# Side-chain changes in a minibinder against a Nocardiopsis DUF6879 protein

The binder covered a largely helical face of a DUF6879 domain-containing protein from Nocardiopsis kunsanensis, along with a neighboring patch of strands and loops rich in aromatic and charged side chains. The 65-residue minibinder laid its second and third helices against the helical face and ran its C-terminal tail into the patch.

Target sequence: MLLDGEDWSRFVHSFQHERFRLETRPGYTVPEEEEELRRWRSGEQRPASELHTDPYLVKVRGHARAGRRMRRVHTVTSPLNEHLRFQCEWGYAFSIQAGEEVHLLDFATTPDPGLPSQDFWLLDDEHVVLMHYAADGTQLGRELLENTDPAPYVRYKNLALEHAMPLTEYYKVG

Starting binder: LEGYTDEEALRIIEQLKEQLKKFLTKEQAEQVVEEAIKDSKSVREAAELLEILLERAEKGPVSDR

Predicted structure:
Amino acid sequence: MLLDGEDWSRFVHSFQHERFRLETRPGYTVPEEEEELRRWRSGEQRPASELHTDPYLVKVRGHARAGRRMRRVHTVTSPLNEHLRFQCEWGYAFSIQAGEEVHLLDFATTPDPGLPSQDFWLLDDEHVVLMHYAADGTQLGRELLENTDPAPYVRYKNLALEHAMPLTEYYKVG
Amino acid sequence: LEGYTDEEALRIIEQLKEQLKKFLTKEQAEQVVEEAIKDSKSVREAAELLEILLERAEKGPVSDR
């Protein structure tokens, strides 16, 4: 089943206990991020006030305060390209402050343990949403899998988390 | 926003909280207001943060990669 608009927004925030995301792409083309990318390229430091004014970060913090866990693994191959540096330095840096647990798995230093190349969300170890992208990283759709055993995706989550490094450790070394 | 009383500023914040409930649960809206006040130097500054949040939330769902 394809999800979009308000249905997607409602569904991705509907988890009761845990939301997991696997990200596998070297870049994502998100129109809403174009101005942020320009700000980051210009050397702007993201204002701490955005923890209070960014609707996404506010929702993340709301989930964290409610005792819900949000974990993400982004598989990469260093050296990180410009877009990955932007994601880590601008986006993920604030997501972590809001309460998301962000990890990188760097295939340049850690052999691929058998993860899929398919981006997905896993909600409460039960609901799987496949994320579909064009070659340029533009999002094409979100597919909620129906009548599908989540067990393979739970294994992918556990495998990814086992081998990944918290972002704060990855960026600790200059 | 110069010249408003703490009472007037708190009333503005309550109005913003009610509007934010279009996007947040009651509990989330209460937490957002509490945190903005805690992290601000004044009630006026907290109101300014909440106005920006509301404006951005009204633009529609934020894309998540």

Every structure and binding outcome here was computed, and none was measured. Each mutant carried a pair of changes and was compared with the template, the best design up to that point.

## E35→Y and S63→H

Put simply, E35→Y with S63→H was predicted to make the binder stick far less tightly. E35, on the second helix, had formed salt bridges with target R61 and R65. Tyrosine still lay against those arginines and hydrogen-bonded to target R65, but offered no charge, which may have contributed to the drop. In the tail, H63 reached target V30, where serine had made no steady contact.

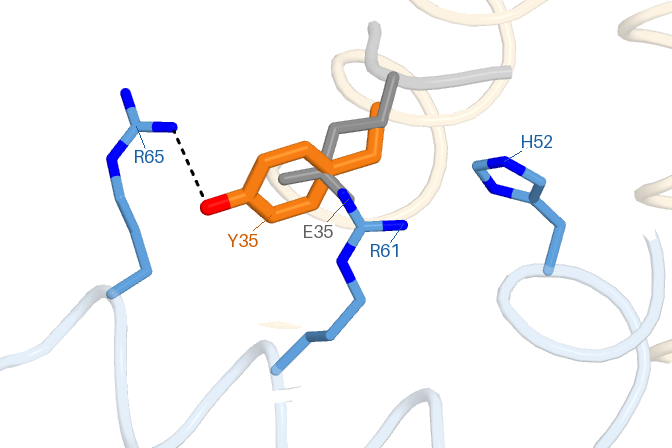
E35→Y beside target H52, R61 and R65, with the old side chain gray, the new one orange and target residues blue. Only one of the repeated predictions is pictured each time, with dashes for its possible hydrogen bonds; some don't hold up in repeat predictions, and the text doesn't count them.

## F23→Q and D39→G

Against the target, F23→Q with D39→G made for a much worse predicted binder, with no reliable pose. F23, on the first helix, had only grazed target K59, while D39, on the second, had hydrogen-bonded to target H52. Glycine removes that side chain and tends to loosen helices, though losing the phenylalanine could also have unsettled the fold.

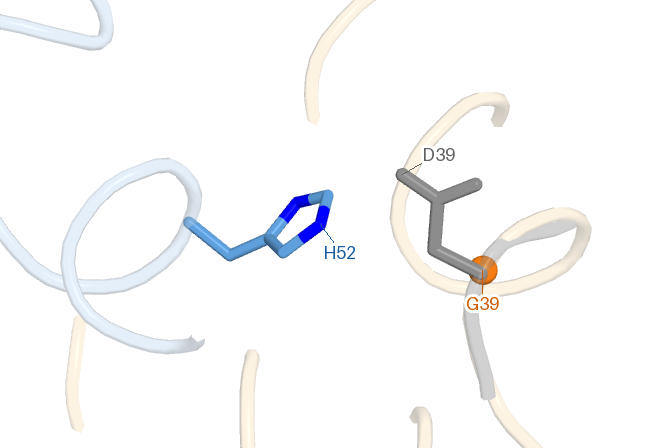
D39→G near target H52, with the mutant laid onto the earlier pose.

## E35→I and L49→D

The model said E35→I with L49→D left the interface about as strong, and the template stayed. I35 gave up the salt bridges and leaned on target H52. On the third helix, D49 kept leucine's contacts with target H52 and T53 and hydrogen-bonded to the histidine, which binder D39 released. Binder V32 and A36 also closed in on it, so repacking may have offset the lost charge pairing.

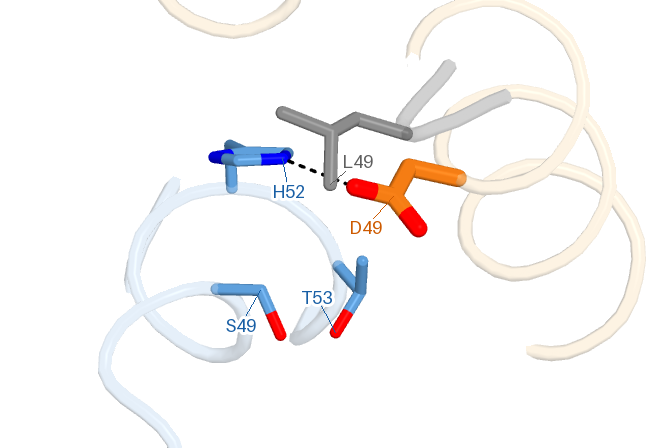
L49→D with target S49, H52 and T53.

## L24→V and R65→M

With L24→V and R65→M, predicted affinity fell sharply and the binder took a different pose. L24, in the loop after the first helix, had rested on target V58 and K59. The binder's terminal R65 had formed backbone hydrogen bonds with target R21 and Y133, contacts with Y28 and Q87, and a salt bridge to E33. Afterward, V24 merely brushed target Y133 and A134, and M65 found no steady partner. Either loss could have dislodged the binder.

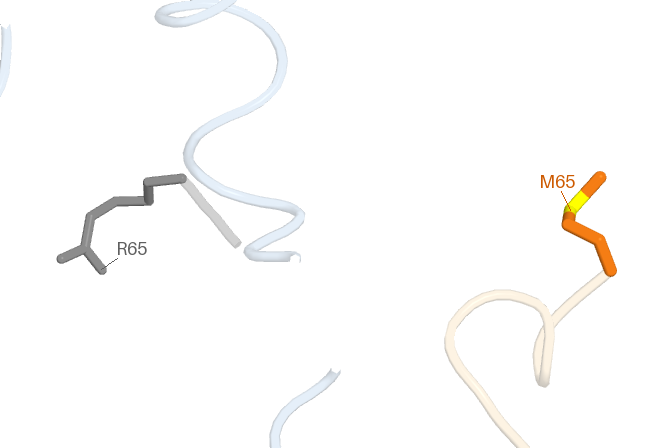
R65→M, with the old binder laid onto the new pose and no target residue close enough to draw.

## L53→F and P61→R

With L53→F and P61→R in place, the binder was expected to bind worse. F53, on the third helix, covered target T53, P55 and V58 just as leucine had. In the tail, P61 had sat against target S9, whereas arginine scarcely reached target E33, and binder V62 left target P55. Proline's rigid ring may have helped seat the tail.

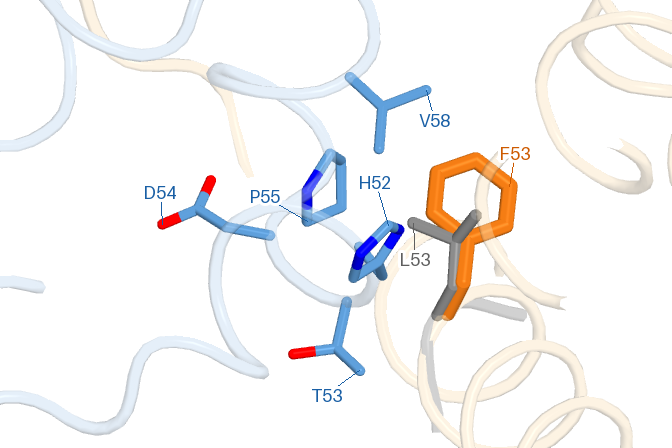
L53→F among target H52, T53, D54, P55 and V58.

## Q31→N and S63→N

Put simply, Q31→N with S63→N was predicted to make the binder stick more tightly, and this mutant became the template. On the second helix, Q31 had simply lain against target R65; the shorter amide of N31 added a hydrogen bond to it. N63 lightly touched target Y56, where serine had lacked a steady partner. The new bond was a plausible contributor, but neither change was tested alone.

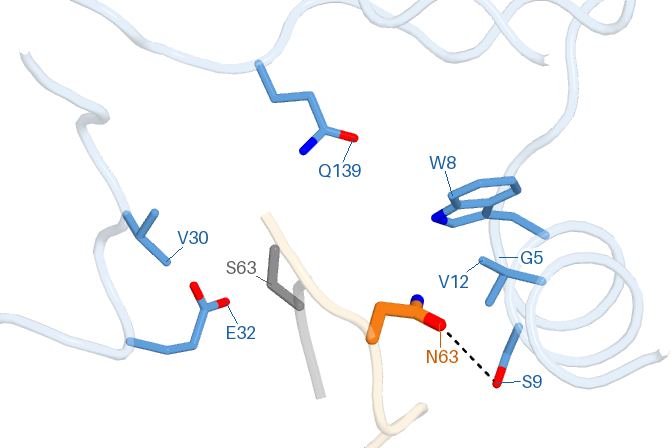
S63→N with target G5, W8, S9, V12, V30, E32 and Q139.

## D39→L and D64→F

D39→L with D64→F made for a far worse binder in the prediction. L39 still touched target H52 but could not hydrogen-bond to it. In the tail, D64 had formed a salt bridge with target R72 and a hydrogen bond with Y56, despite sitting near the like-charged E23. F64 traded these for packing among target W8, V12, H13, Y56 and W121, plus a backbone hydrogen bond to Q139. The broader hydrophobic contact did not yield a better mutant.

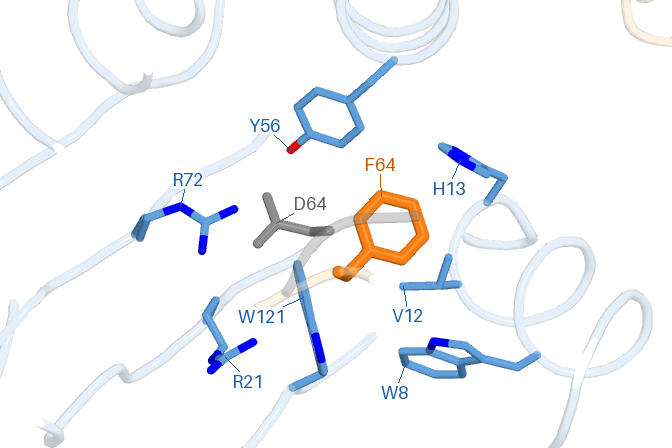
D64→F among target W8, V12, H13, R21, Y56, R72 and W121.

## R56→K and N63→S

The model said R56→K with N63→S left the interface about as strong, so the template was kept. R56, on the third helix, had hydrogen-bonded to the side chain and backbone of target T53; lysine retained only the contact with target P55. S63 skimmed target V30 and E32 instead of Y56. Unless the changes offset each other, neither the arginine's bonds nor N63 was essential.

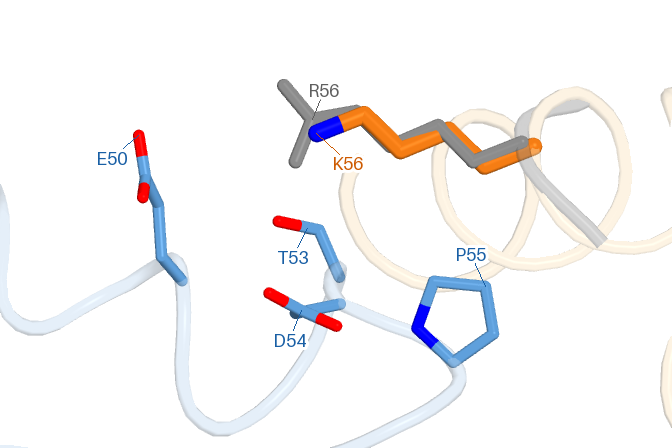
R56→K with target E50, T53, D54 and P55.

## E35→V and L49→W

With E35→V and L49→W, predicted affinity was greatly lowered and no dependable pose emerged. Valine removed the charge that had paired with target R61 and R65, and its branched side chain suits helices poorly. Tryptophan added bulk where leucine had met target H52 and T53. Without a pose, the effects could not be separated.

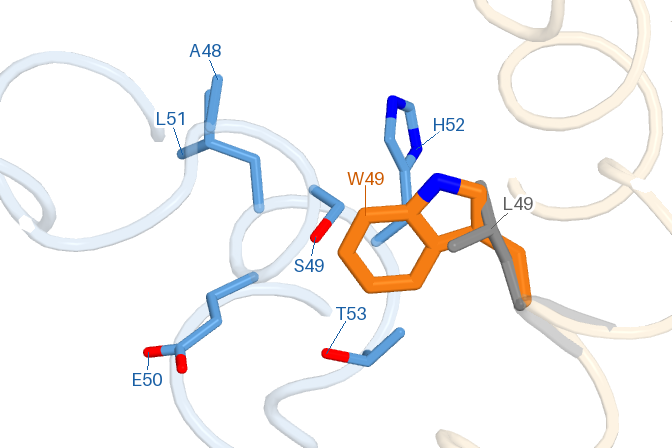
L49→W near target A48 through T53, with the mutant laid onto the earlier pose.

## D39→Y and D64→F

Carrying D39→Y and D64→F, the binder was expected to bind about the same, and the template stood. F64 filled the same aromatic patch as before. Y39 lay against target S49 and H52 and hydrogen-bonded to the backbone of S49. This mutant differed from the D39→L, D64→F mutant only at position 39, so alongside F64, tyrosine was clearly preferred to leucine, perhaps because it preserved a polar anchor.

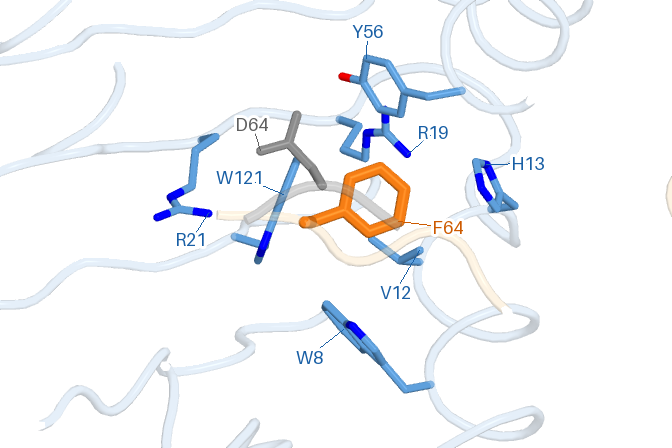
D64→F among target W8, V12, H13, R19, R21, Y56 and W121.

## L49→H and N63→M

Put simply, L49→H with N63→M was predicted to loosen the binder's hold. H49 kept target T53 but exchanged H52 for S49. M63 moved from a glancing contact with target Y56 onto Q139, and binder V62 slipped off target P55. The loss of either packing contact might have mattered.

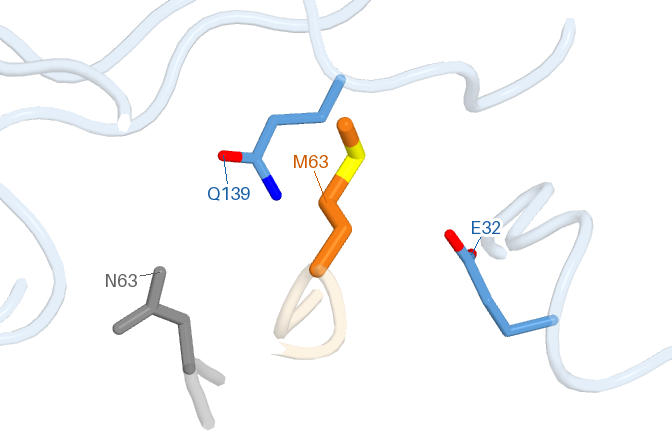
N63→M near target E32 and Q139, with the old binder laid onto the new pose.

## E34→R and A36→E

Against the target, E34→R with A36→E made for a much worse predicted binder, in a different pose. On the second helix, E34 and A36 had only skirted target R65 and H52, respectively. Afterward, R34 had no stable partner and E36 sat near the like-charged target E143. Reversing a charge beside the target's arginines, or replacing a small alanine with an acid, may have disfavored the original pose.

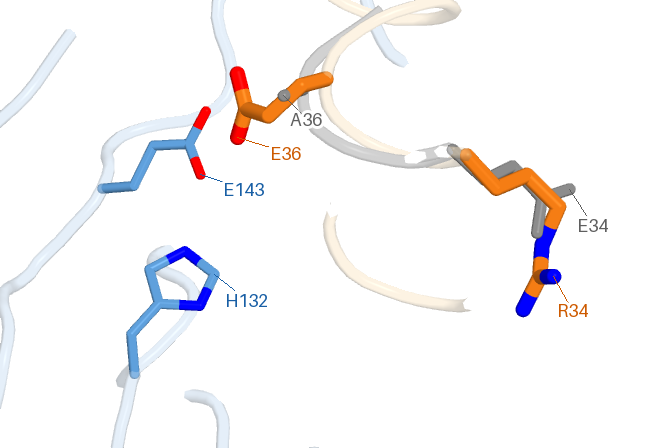
A36→E and E34→R with target H132 and E143, the old binder laid onto the new pose.

## E34→W and D39→L

The model said E34→W with D39→L greatly weakened the interface. W34 was as marginal to target R65 as glutamate had been, and L39 again touched target H52 without a hydrogen bond. Binder N31 also lost its bond to target R65, and binder R56 its bond to the backbone of target T53. The result fitted a preference for polar groups along the second helix.

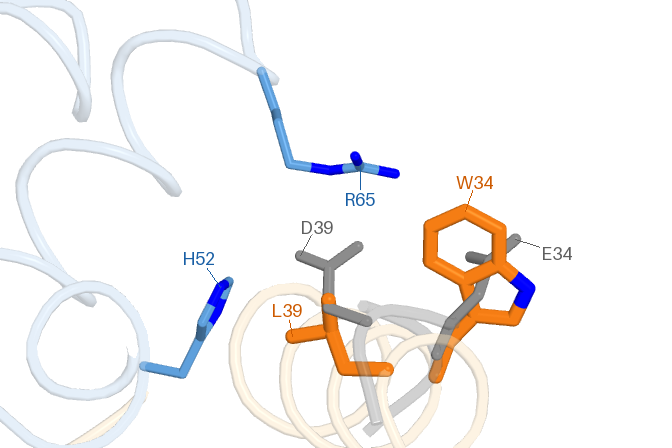
D39→L and E34→W with target H52 and R65.

## L24→I and E35→A

With L24→I and E35→A, predicted affinity dropped steeply and the pose changed. I24 left target V58 for faint contacts around Y133, while A35, unable to pair with the target's arginines, ended up near target L130 and E143. Both branched replacements of L24 had now accompanied a displaced binder, though each came with the loss of a charged anchor.

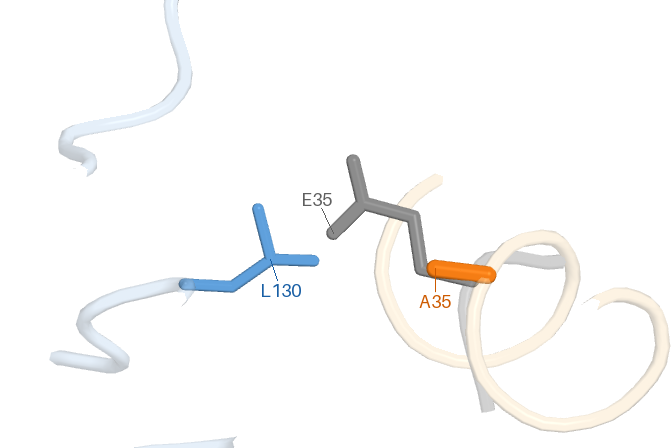
E35→A near target L130, with the old binder laid onto the new pose.

## E35→T and L49→W

With E35→T and L49→W in place, the binder was expected to bind far worse, and it could not be placed reliably. Threonine is polar, but too short and uncharged to reproduce glutamate's pairing with target R61 and R65. As in the valine mutant, tryptophan also replaced the leucine facing target H52 and T53, leaving the cause unresolved.

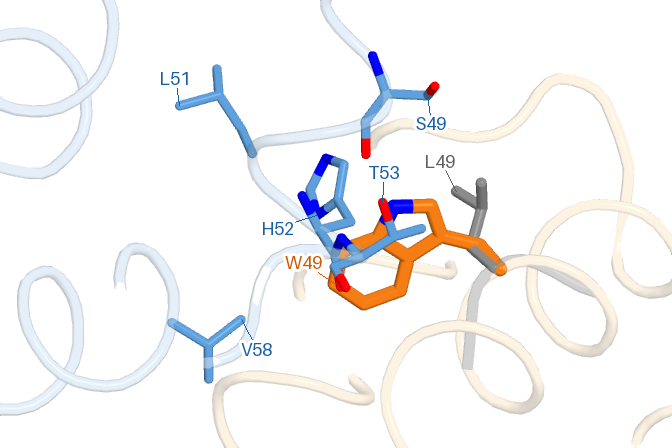
L49→W near target S49, L51, H52, T53 and V58, with the mutant laid onto the earlier pose.

## L49→W and R56→K

Put simply, L49→W with R56→K was predicted to tighten binding, and this mutant became the template. The broad indole of W49 kept target H52 and T53 and extended onto S49. K56 again rested on target P55 without arginine's hydrogen bonds. Lysine had appeared in a neutral mutant, which pointed toward tryptophan as the source of the gain without isolating it. With E35 retained, W49 fitted, suggesting that its earlier setbacks had involved position 35.

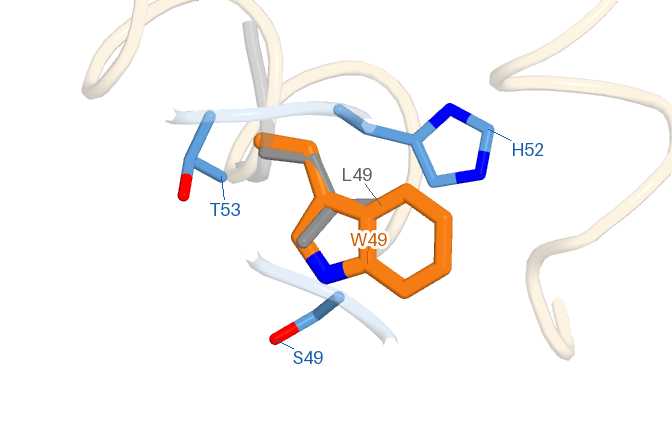
L49→W against target S49, H52 and T53.

## Q28→T and V62→Y

Q28→T with V62→Y made for an essentially unchanged predicted binder, and was not carried forward. Position 28, on the second helix, stayed peripheral, grazing target V58 and G62 instead of K59 and G62. Y62 exchanged valine's contacts with target P55 and Y56, and its backbone hydrogen bond to H13, for a hydrogen bond to target E33. The trade appeared roughly even.

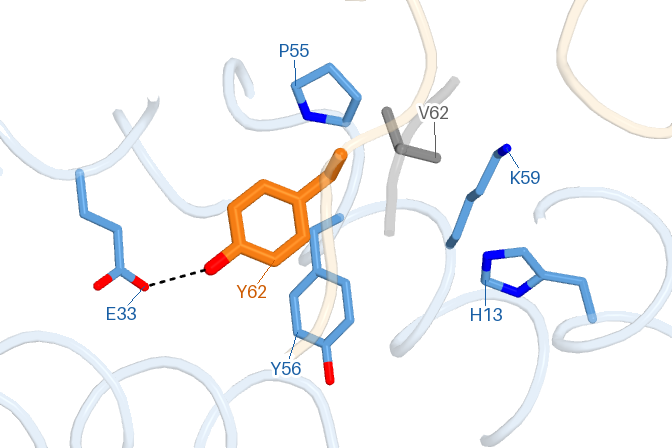
V62→Y with target H13, E33, P55, Y56 and K59.

## The resulting design

The best design carried Q31→N, L49→W, R56→K and S63→N, and was predicted to bind better than the start, with a confidently modelled interface. In that structure, N63 hydrogen-bonded to target S9, while N31 touched target R65 without its earlier hydrogen bond.

Final binder: LEGYTDEEALRIIEQLKEQLKKFLTKEQAENVVEEAIKDSKSVREAAEWLEILLEKAEKGPVNDR

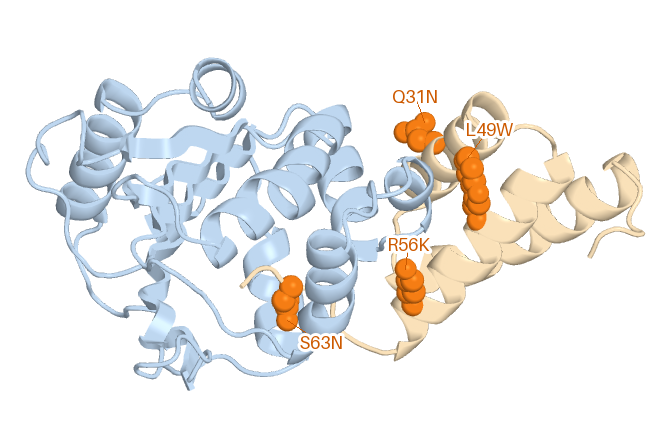
The final complex, with the target pale blue, the binder pale orange and side chains that differ from the start as orange spheres.

## What this target wants

On the second helix, the predictions favored glutamate at binder position 35, facing target R61 and R65, with a small amide at 31. Replacing E35 was tolerated only as isoleucine paired with D49. Position 39 favored a hydrogen-bonding side chain near target H52, either aspartate or, alongside F64, tyrosine.

The target's H52, T53, P55 and V58 formed a packing surface for binder L24, W49, I52, L53, K56 and A57. The best design put a large aromatic at 49, and did without arginine's hydrogen bonds at 56.

In the tail, the favored arrangement kept P61 against target S9, D64 paired with target R72, and binder R65 reaching target R21, E23 and Y92. Positions 62 and 64 could accept aromatics in some pairings, without predicted gain.

The predictions argued against leucine or glycine at 39, small uncharged residues at 35, and disturbing binder L24, E34, A36, P61 or R65. Because every change came paired with another, these cautions were firmest where they recurred, at positions 35 and 39.